# Fitting an antibody to a Roadblock/LAMTOR2 domain

A small greasy patch set among charged side chains poses an awkward chemical problem. A binder has to cover the hydrocarbon while leaving the neighboring acids and bases with either partners or water. The site here is of that kind, and it belongs to a Roadblock/LAMTOR2 domain-containing protein from Agaricomycetes. The binder is an antibody Fv. All structures and binding effects described here are computed, and none is measured.

Target: MTDTAPARSSFVPPNSSSTNNAPTSADISPELTQTLSMLSTHRSVLGYILLAHPMHSTGVSIIRSSGVVFDGDSGKKYAGMIAKIIETVREGVEEIGEEDEVKFMRIRTKRHEIMISPDDKYLLAVLHDPSS

Starting design: VH: QVQLQQSDAELVKPGASVKISCKASGYTSDNYSIHWVKQKPEQGLEWIGYINLSDGEAKYNEKFKGKATLTADKSSSTAYMQLNSLTSEDSAVYFCKMIYEPYWGQGTTLTVSS VL: DIVMTQSQKFMSTSLGNRVSVTCKASQNVIDLLAWFQQKPGQSPKTLIYSASTRNSGVPDRFTGSGSGTDFTLTINNVQSEDLAEYFCQQLRFLPLTFGGGTKLEIK

Modelled complex:
């Protein structure tokens, strides 16, 4: 299984919002853009969804997504679910070790597998078919 | 409830181009895609491609690359499909749709005739 | 391209009966399959997505089942308004291909 590389740090021009420092699609580094493009070509990948990390946003913010599974209202539902899962697991990991943090999660459901790779700026979630 | 309103039927000559519109209303998400489908009389459905209205990204059926060009105007929630170099084989009803919405657009009949 | 095969082009049934429309994919599409209904002279309407999830407003007598390559749309207690053509579409691999359709007649 190939892990998705986390977003590399890049210079982001100041955006217009002083009350919201959440990353936007314009903040995506060339390296992350290439990674997202490569994900779209894998046969086992049903789609990806890139969220602003919850600590940078008061709500659920979809920066970019690909694949029919994440289109429209479906994408919003997945984004909400992913945000809730990450927050809950983050709290649990912090209770055990103050300096510890989640680097990767893999959740296999009846339908498929969701891989979540958080970093400082983003949550990248990839939905894929593990049997491919 | 989301509604998709397409532009009126077109009668055009071979070699011309046409631009068909699909306006979405009643939709509150800003991250959705409009898919385009071709149906000839007595024939099946062919998927042409889709365009995401939030970022303008389009994906095409290879069969329609060069024939169809998909664009969007996010501010008006309108997707467009331009069909170029029209021949009689392009005469069909063209639909727009969203994946998870029950109702498709009403269809736009294109007739290419000399 | 993924070939979607609906082996029955025409089906006849009587009011109140149960009918099953089948759809076979040439490759595994998991549950990324939708069913559409197109009544004569009308645009299609999406009945079912994700193989088994009914869209809003679709009567519960329509059920979808299957996963992988073999899918079925079952219509229970067939009504006169079910006279239509039924199509499947796979949503896993581009291009997002349709089945050839099954026309349901009510005798």
């Amino acid at each position: 299984m190939t892990d998705t590389a986390p977003a590399r740090s890049s210079f982001v021009p100041p955006n217009s919002s002083s009350t919201n420092n959440a990353p936007t699609s314009a903040d995506i580094s060339p390296e992350l853009t290439q990674t997202l493009s490569m994900l779209s070509t894998h046969r086992s990948v049903l789609g990806y969804i890139l969220l602003a990390h919850p600590m940078h946003s008061t709500g659920v913010s979809i920066i970019r997504s690909s694949g029919v599974v994440f289109d429209g209202d479906s994408g919003k539902k997945y984004a909400g679910m992913i945000a809730k899962i990450i927050e809950t697991v983050r709290e649990g990991v912090e209770e055990i070790g103050e300096e510890d943090e989640v680097k990767f999660m893999r959740i296999r459901t009846k339908r498929h597998e969701i891989m979540i790779s958080p970093d400082d700026k983003y949550l990248l979630a990839v939905l894929h078919d593990p049997s491919s | 409830q989301v509604q998709l309103q397409q532009s009126d039927a077109e009668l055009v000559k071979p070699g011309a181009s046409v631009k068909i519109s699909c306006k979405a209303s009643g939709y509150t998400s800003d991250n959705y895609s409009i898919h385009w489908v071709k149906q000839k009389p007595e024939q099946g459905l062919e998927w042409i491609g889709y365009i995401n209205l939030s970022d303008g990204e389009a994906k095409y059926n290879e069969k329609f690359k060069g024939k169809a060009t998909l664009t969007a105007d996010k501010s008006s929630s309108t997707a467009y499909m331009q069909l170029n170099s029209l021949t009689s084989e392009d005469s069909a009803v063209y639909f727009c749709k969203m994946i998870y919405e029950p109702y498709w657009g009403q269809g736009t009949t294109l007739t290419v005739s000399s | 391209d993924i070939v979607m095969t609906q082996s029955q082009k025409f089906m006849s049934t009587s009011l109140g009966n149960r009918v099953s429309v089948t759809c076979k994919a040439s490759q595994n599409v998991i549950d990324l399959l939708a069913w559409f209904q197109q009544k004569p002279g009308q645009s299609p309407k999406t009945l079912i997505y994700s193989a088994s999830t009914r869209n809003s407003g679709v009567p519960d007598r329509f059920t979808g089942s299957g996963s992988g390559t073999d899918f079925t749309l079952t219509i229970n207690n067939v009504q006169s308004e079910d006279l239509a053509e039924y199509f499947c579409q796979q949503l896993r691999f581009l291009p997002l291909t349709f089945g050839g359709g099954t026309k349901l007649e009510i005798k």

The prefixes H: and L: mark the binder's heavy and light chains, and unprefixed residues belong to the target. Numbering is sequential along each chain and follows no antibody scheme. Each trial alters the parent, meaning the best design so far, and is compared with it.

## Trial 1: H:Y27H and H:D55Y

Introducing H:Y27H and H:D55Y into the binder raises its predicted affinity for the target. In CDR-H1, H:Tyr27 only grazes Gly72 and Asp73, and histidine finds no lasting contact. In CDR-H2, H:Asp55 has no steady partner, whereas tyrosine lies against Ser25 and Arg64 and hydrogen-bonds to the Ser65 backbone. That new foothold is a plausible explanation, but neither change is tested alone. Both pass into the new parent.

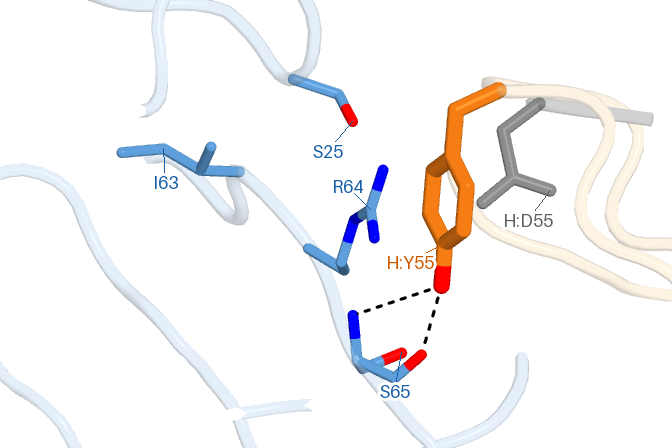
H:D55Y near Ser25, Ile63, Arg64 and Ser65, with the old side chain gray, the new one orange and target residues blue. Here and below, any dashes link polar atoms that lie close in one sampled model; the discussion ignores those that don't recur across predictions.

## Trial 2: H:I99R

Summary for H:I99R: a large predicted setback. H:Ile99, in CDR-H3, rests on Val68, a hydrophobic residue in a target loop. With arginine, the complex cannot be placed reliably, so there are no new contacts to interpret. A long, charged side chain probably suits this greasy spot poorly, even with Asp71 nearby. Isoleucine stays.

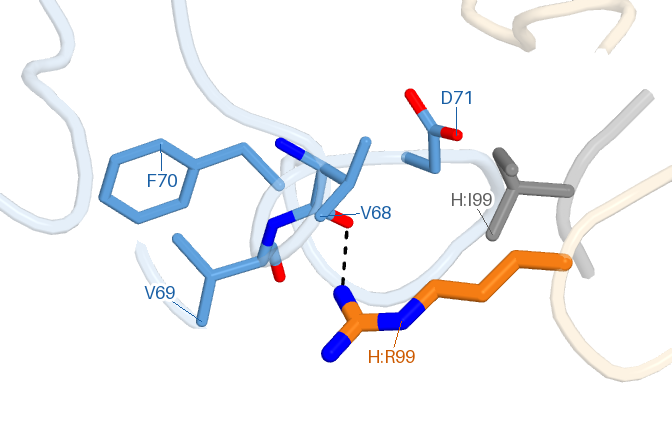
H:I99R beside the target's Val68, Val69, Phe70 and Asp71.

## Trial 3: H:I99D and H:Y100R

Predicted affinity class for H:I99D with H:Y100R: severely compromised. In the parent, H:Ile99 covers Val68, while H:Tyr100 hydrogen-bonds to that residue's backbone and touches Asp71 and Ser74. The variant again yields no trustworthy binding geometry. The loss cannot be assigned to either change, though it fits the idea that charge is unwelcome against Val68. Both are dropped.

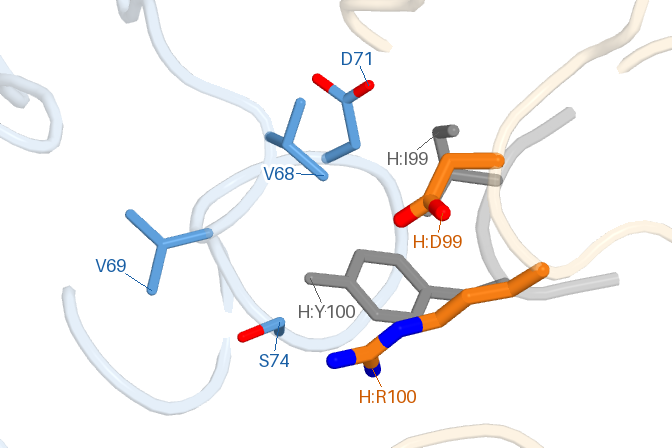
H:Y100R and H:I99D, shown with Val68, Val69, Asp71 and Ser74.

## Trial 4: H:Y50F

The interaction made by the H:Y50F variant is predicted to keep roughly the strength of the parent. H:Tyr50, in CDR-H2, just brushes Ser66 and Gly67, and phenylalanine has no stable contact with the target. The hydroxyl apparently contributes little, and the parent is unchanged.

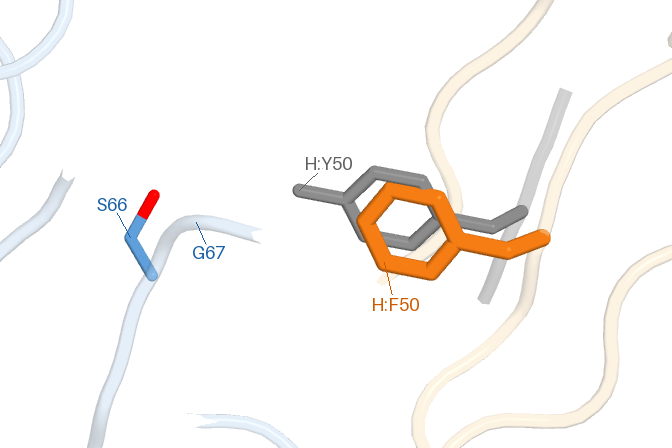
H:Y50F next to Ser66 and Gly67.

## Trial 5: H:S29T

Introducing H:S29T leaves the binder's predicted affinity about where it is. H:Ser29, in CDR-H1, makes only glancing contact with Gly72 and Asp73. Threonine, larger by a methyl group, reaches Lys76, and H:Asn31 gains a hydrogen bond to the Phe70 backbone. These additions bring no clear benefit, so serine remains.

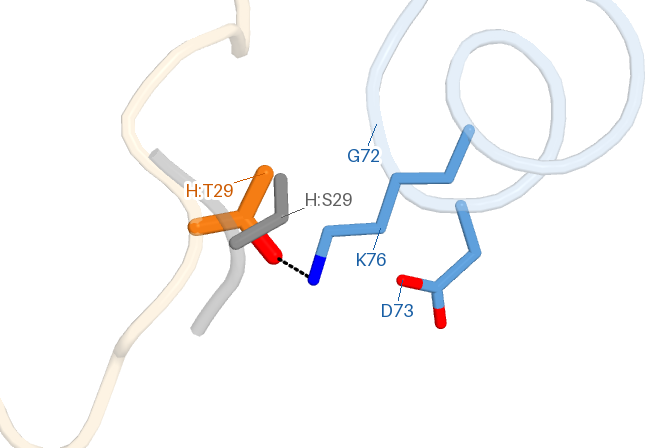
H:S29T with Gly72, Asp73 and Lys76.

## Trial 6: L:L91I

Summary for L:L91I: a predicted setback. L:Leu91, in CDR-L3, sits against Val68, and so does isoleucine. Nearby, L:Leu96 comes into contact with Val68 while L:Leu32 loses its hold on Val69. The two isomers are similarly greasy, but isoleucine branches closer to the backbone, which may disturb the fit. The contacts alone do not settle the cause. Leucine is kept.

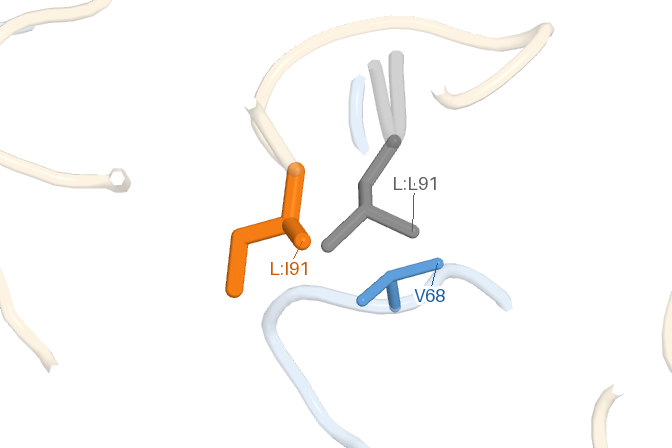
L:L91I against Val68.

## Trial 7: H:Y100V

Predicted affinity class for H:Y100V: essentially unaltered. Valine gives up the tyrosine's hydrogen bond to the Val68 backbone and its contact with Asp71, and lies against Val68 and Ser74. Elsewhere, H:Asn31 meets Ile62, H:Glu101 meets Asp73, and L:Leu32 leaves Val69. Neither the ring nor its hydrogen bond appears essential in this part of CDR-H3. With no clear gain, the parent keeps tyrosine.

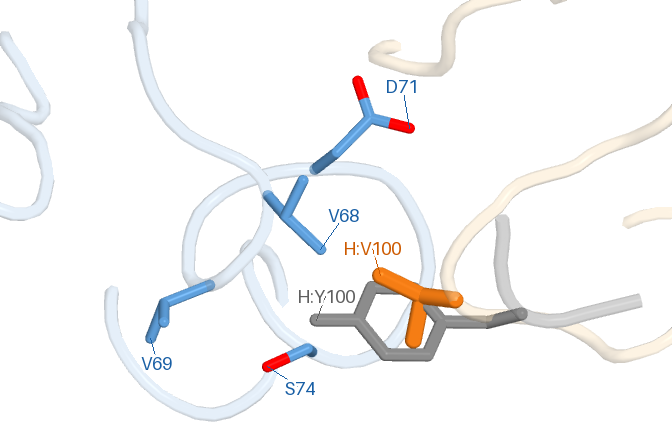
H:Y100V among Val68, Val69, Asp71 and Ser74.

## Trial 8: L:F93Y

The interaction made by the L:F93Y variant is computed to be about as strong as the parent's. L:Phe93, in CDR-L3, leans on Arg43. Tyrosine instead touches Leu46 and uses its hydroxyl to hydrogen-bond to Asp129. One set of contacts seems to be traded for another of similar worth, and the change is not adopted.

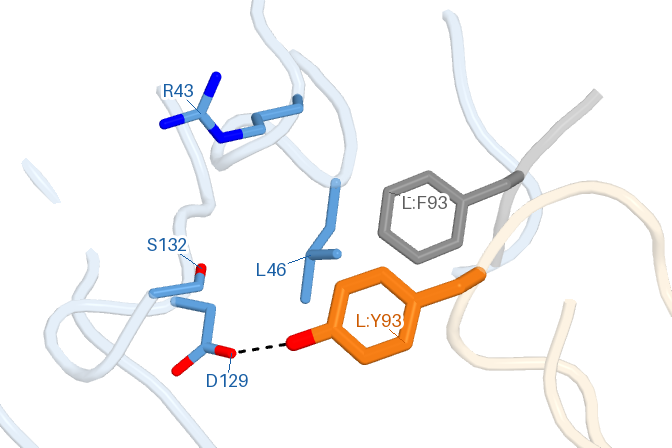
L:F93Y with Arg43, Leu46, Asp129 and Ser132.

## Trial 9: L:D31E

Introducing L:D31E roughly preserves the binder's predicted affinity. L:Asp31, in CDR-L1, forms a salt bridge with Arg111. Glutamate, longer by one methylene, hydrogen-bonds to His112 instead. H:Tyr55 also slips off Ser25, and L:Arg92 fits less closely against Asp129. The salt bridge can apparently be exchanged for another polar contact at little cost. Aspartate stays in the parent.

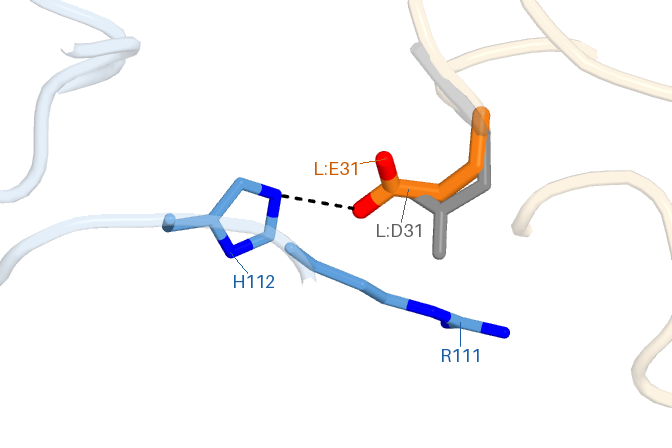
L:D31E beside Arg111 and His112.

## Trial 10: L:D31K

Summary for L:D31K: a major predicted setback. Where aspartate pairs with Arg111, lysine places a second positive charge close to it. Turning attraction into repulsion probably accounts for much of the loss, and the variant is discarded.

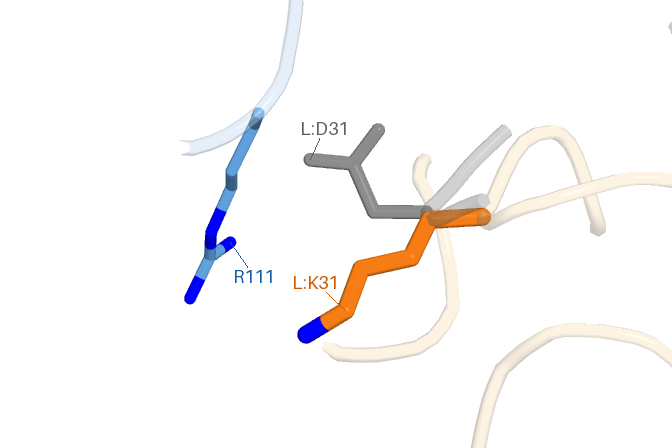
L:D31K facing Arg111.

## Trial 11: L:D31Y

Predicted affinity class for L:D31Y: improved. The salt bridge to Arg111 disappears, but tyrosine lies against both Arg111 and His112 and hydrogen-bonds to the histidine. Across the interface, H:Thr28 gains a hydrogen bond to Asp73. An aromatic ring offers a broad face to the flat groups of arginine and histidine, and it costs less to pull out of water than a carboxylate does. That may be why it outdoes the ion pair. L:Tyr31 joins the parent.

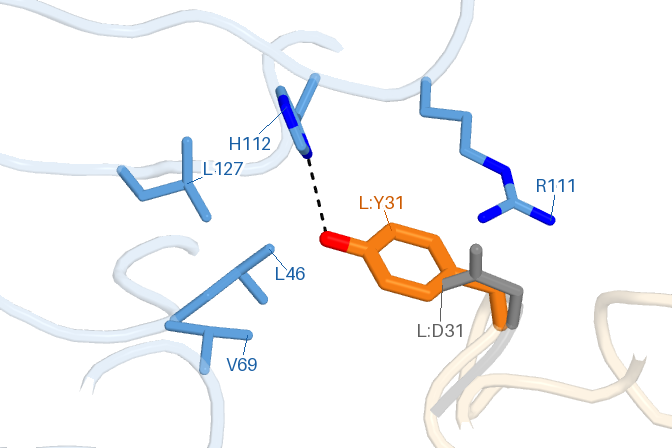
L:D31Y with Arg111, His112, Leu46, Val69 and Leu127.

## Trial 12: L:L32Y

The interaction made by the L:L32Y variant is predicted to lose considerable strength against the parent. L:Leu32, in CDR-L1, now only skims Leu46 and Val69, and tyrosine presses on both. However, L:Ile30 loses its contact with Leu46, and the hydrogen bond from H:Thr28 to Asp73 breaks. The larger ring may crowd the hydrophobic patch and shift its neighbors, so closer contact at one position need not help the whole. Leucine remains.

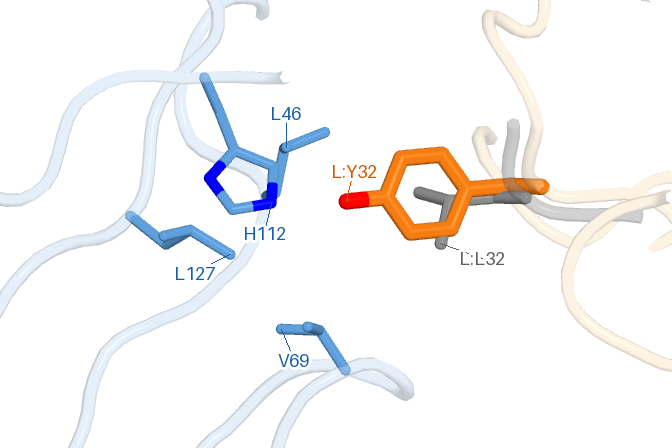
L:L32Y near Leu46, Val69, His112 and Leu127.

## Trial 13: L:Y31L

Introducing L:Y31L into the binder sharply lowers its predicted affinity. Leucine still touches Arg111 but has neither the tyrosine's contact with His112 nor its hydrogen bond. L:Arg92 also loses its hydrogen bond to Ser132. Hydrophobic bulk alone seems insufficient here: aspartate, glutamate and tyrosine each make a favorable polar contact with Arg111 or His112, whereas lysine and leucine make none. Tyrosine is retained.

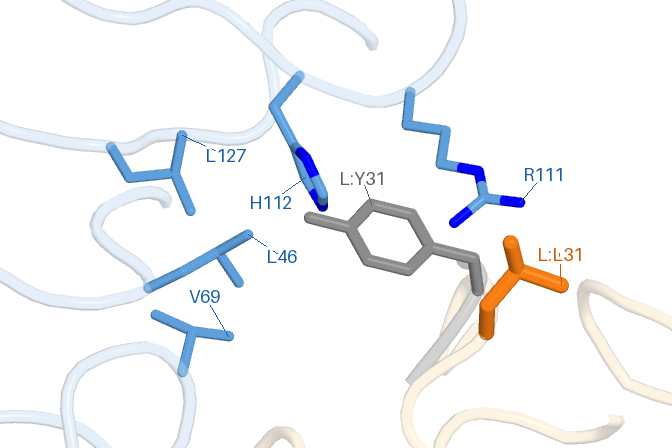
L:Y31L with Arg111, His112, Leu46, Val69 and Leu127.

## Trial 14: H:Y100L

Summary for H:Y100L: a predicted improvement. In this parent, H:Tyr100 touches Val68, Asp71 and Ser74 and hydrogen-bonds to the Val68 backbone. Leucine keeps only the nonpolar contact with Val68, while L:Ser52, in CDR-L2, gains a hydrogen bond to Arg111. Leucine may fit the valine better or let the Fv settle differently, although the shorter set of local contacts does not itself explain the gain. The change is carried forward.

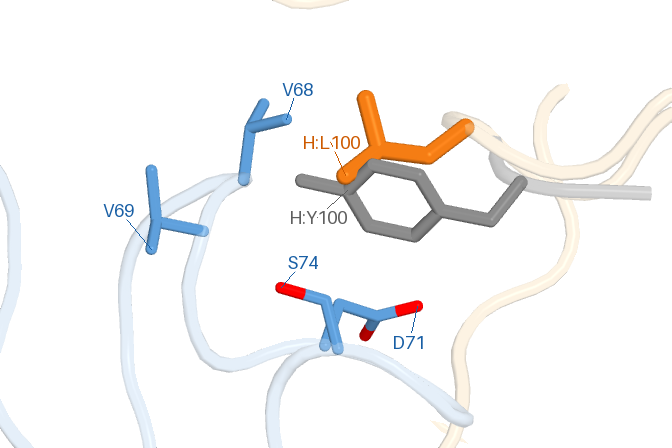
H:Y100L among Val68, Val69, Asp71 and Ser74.

## Trial 15: H:S29T

Predicted affinity class for H:S29T, in the updated parent: about unaltered. H:Ser29 now rests on Gly72 and hydrogen-bonds to its backbone. Threonine keeps the contact but loses the bond, and H:Asn31 again gains a hydrogen bond to the Phe70 backbone. The exchange appears to balance out, so serine stays.

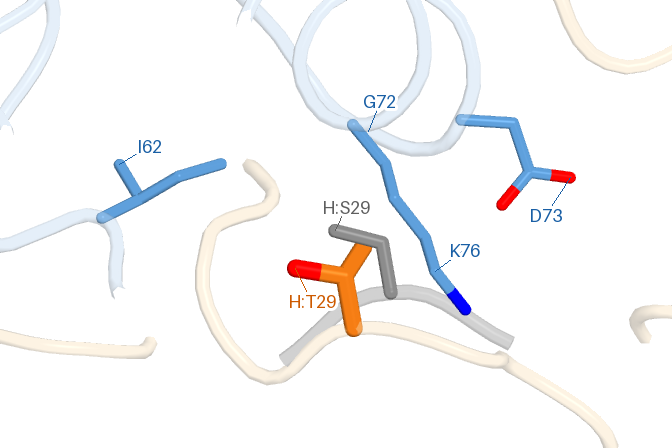
H:S29T with Ile62, Gly72, Asp73 and Lys76.

## Trial 16: H:L100I

The interaction made by the H:L100I variant loses predicted strength against the parent. Isoleucine touches Val68, as leucine does, and adds Ser74. Its neighbor H:Glu101 picks up contacts with Gly72 and the Ser74 backbone, but also comes close to the like charge of Asp71. Meanwhile, L:Ser50 and L:Ser52 lose their hydrogen bonds to Arg111. Branching next to the backbone may reposition the loop, which would also fit valine's failure to improve on tyrosine. Leucine is kept.

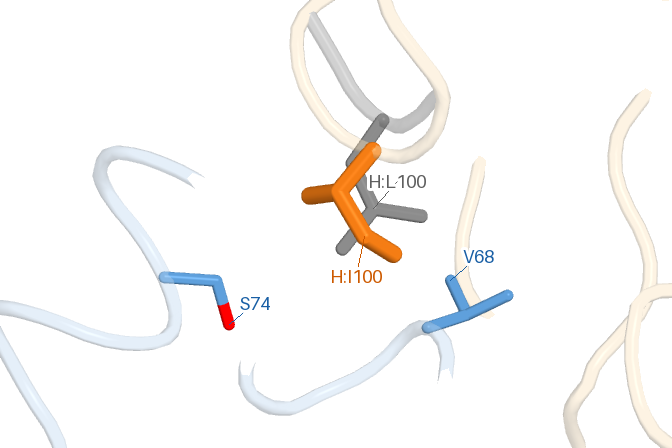
H:L100I beside Val68 and Ser74.

## The resulting design

The best design is the variant from trial 14, carrying H:Y27H, H:D55Y, H:Y100L and L:D31Y. It is predicted to bind far better than the starting design, and its interface is modelled with confidence.

Final design: VH: QVQLQQSDAELVKPGASVKISCKASGHTSDNYSIHWVKQKPEQGLEWIGYINLSYGEAKYNEKFKGKATLTADKSSSTAYMQLNSLTSEDSAVYFCKMILEPYWGQGTTLTVSS VL: DIVMTQSQKFMSTSLGNRVSVTCKASQNVIYLLAWFQQKPGQSPKTLIYSASTRNSGVPDRFTGSGSGTDFTLTINNVQSEDLAEYFCQQLRFLPLTFGGGTKLEIK

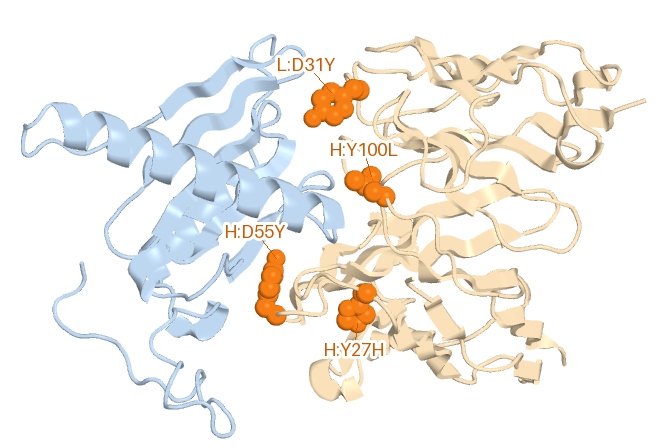
The whole final complex, with the target pale blue, the binder pale orange and the side chains that differ from the start as orange spheres.

## What this target wants from a binder

The predictions favor aliphatic side chains of the right shape over the hydrophobic center. H:Ile99, H:Leu100 and L:Leu91 cover Val68, while L:Ile30 and L:Leu32 cover Leu46. At both H:100 and L:91, leucine is preferred to isoleucine.

At the polar rim, they favor tyrosine, which can both pack and hydrogen-bond. The evidence is clearest for L:Tyr31 against Arg111 and His112. H:Tyr55 plays a similar part at Ser25, Arg64 and Ser65, though its benefit is never separated from that of H:Y27H.

Other polar contacts support the modelled interface without being tested directly. H:Thr28, H:Asn31 and H:Ser33 hydrogen-bond to Asp73, Ser65 and Asp71, respectively. L:Ser50 and L:Ser52 hold Arg111, L:Gln27 engages Arg43, and L:Arg92 pairs with Asp129. Conservative swaps at H:29, H:50 and L:93 make little predicted difference.

The predictions argue against charged side chains facing Val68, a positive or purely aliphatic side chain at L:31, and a bulky ring at L:32.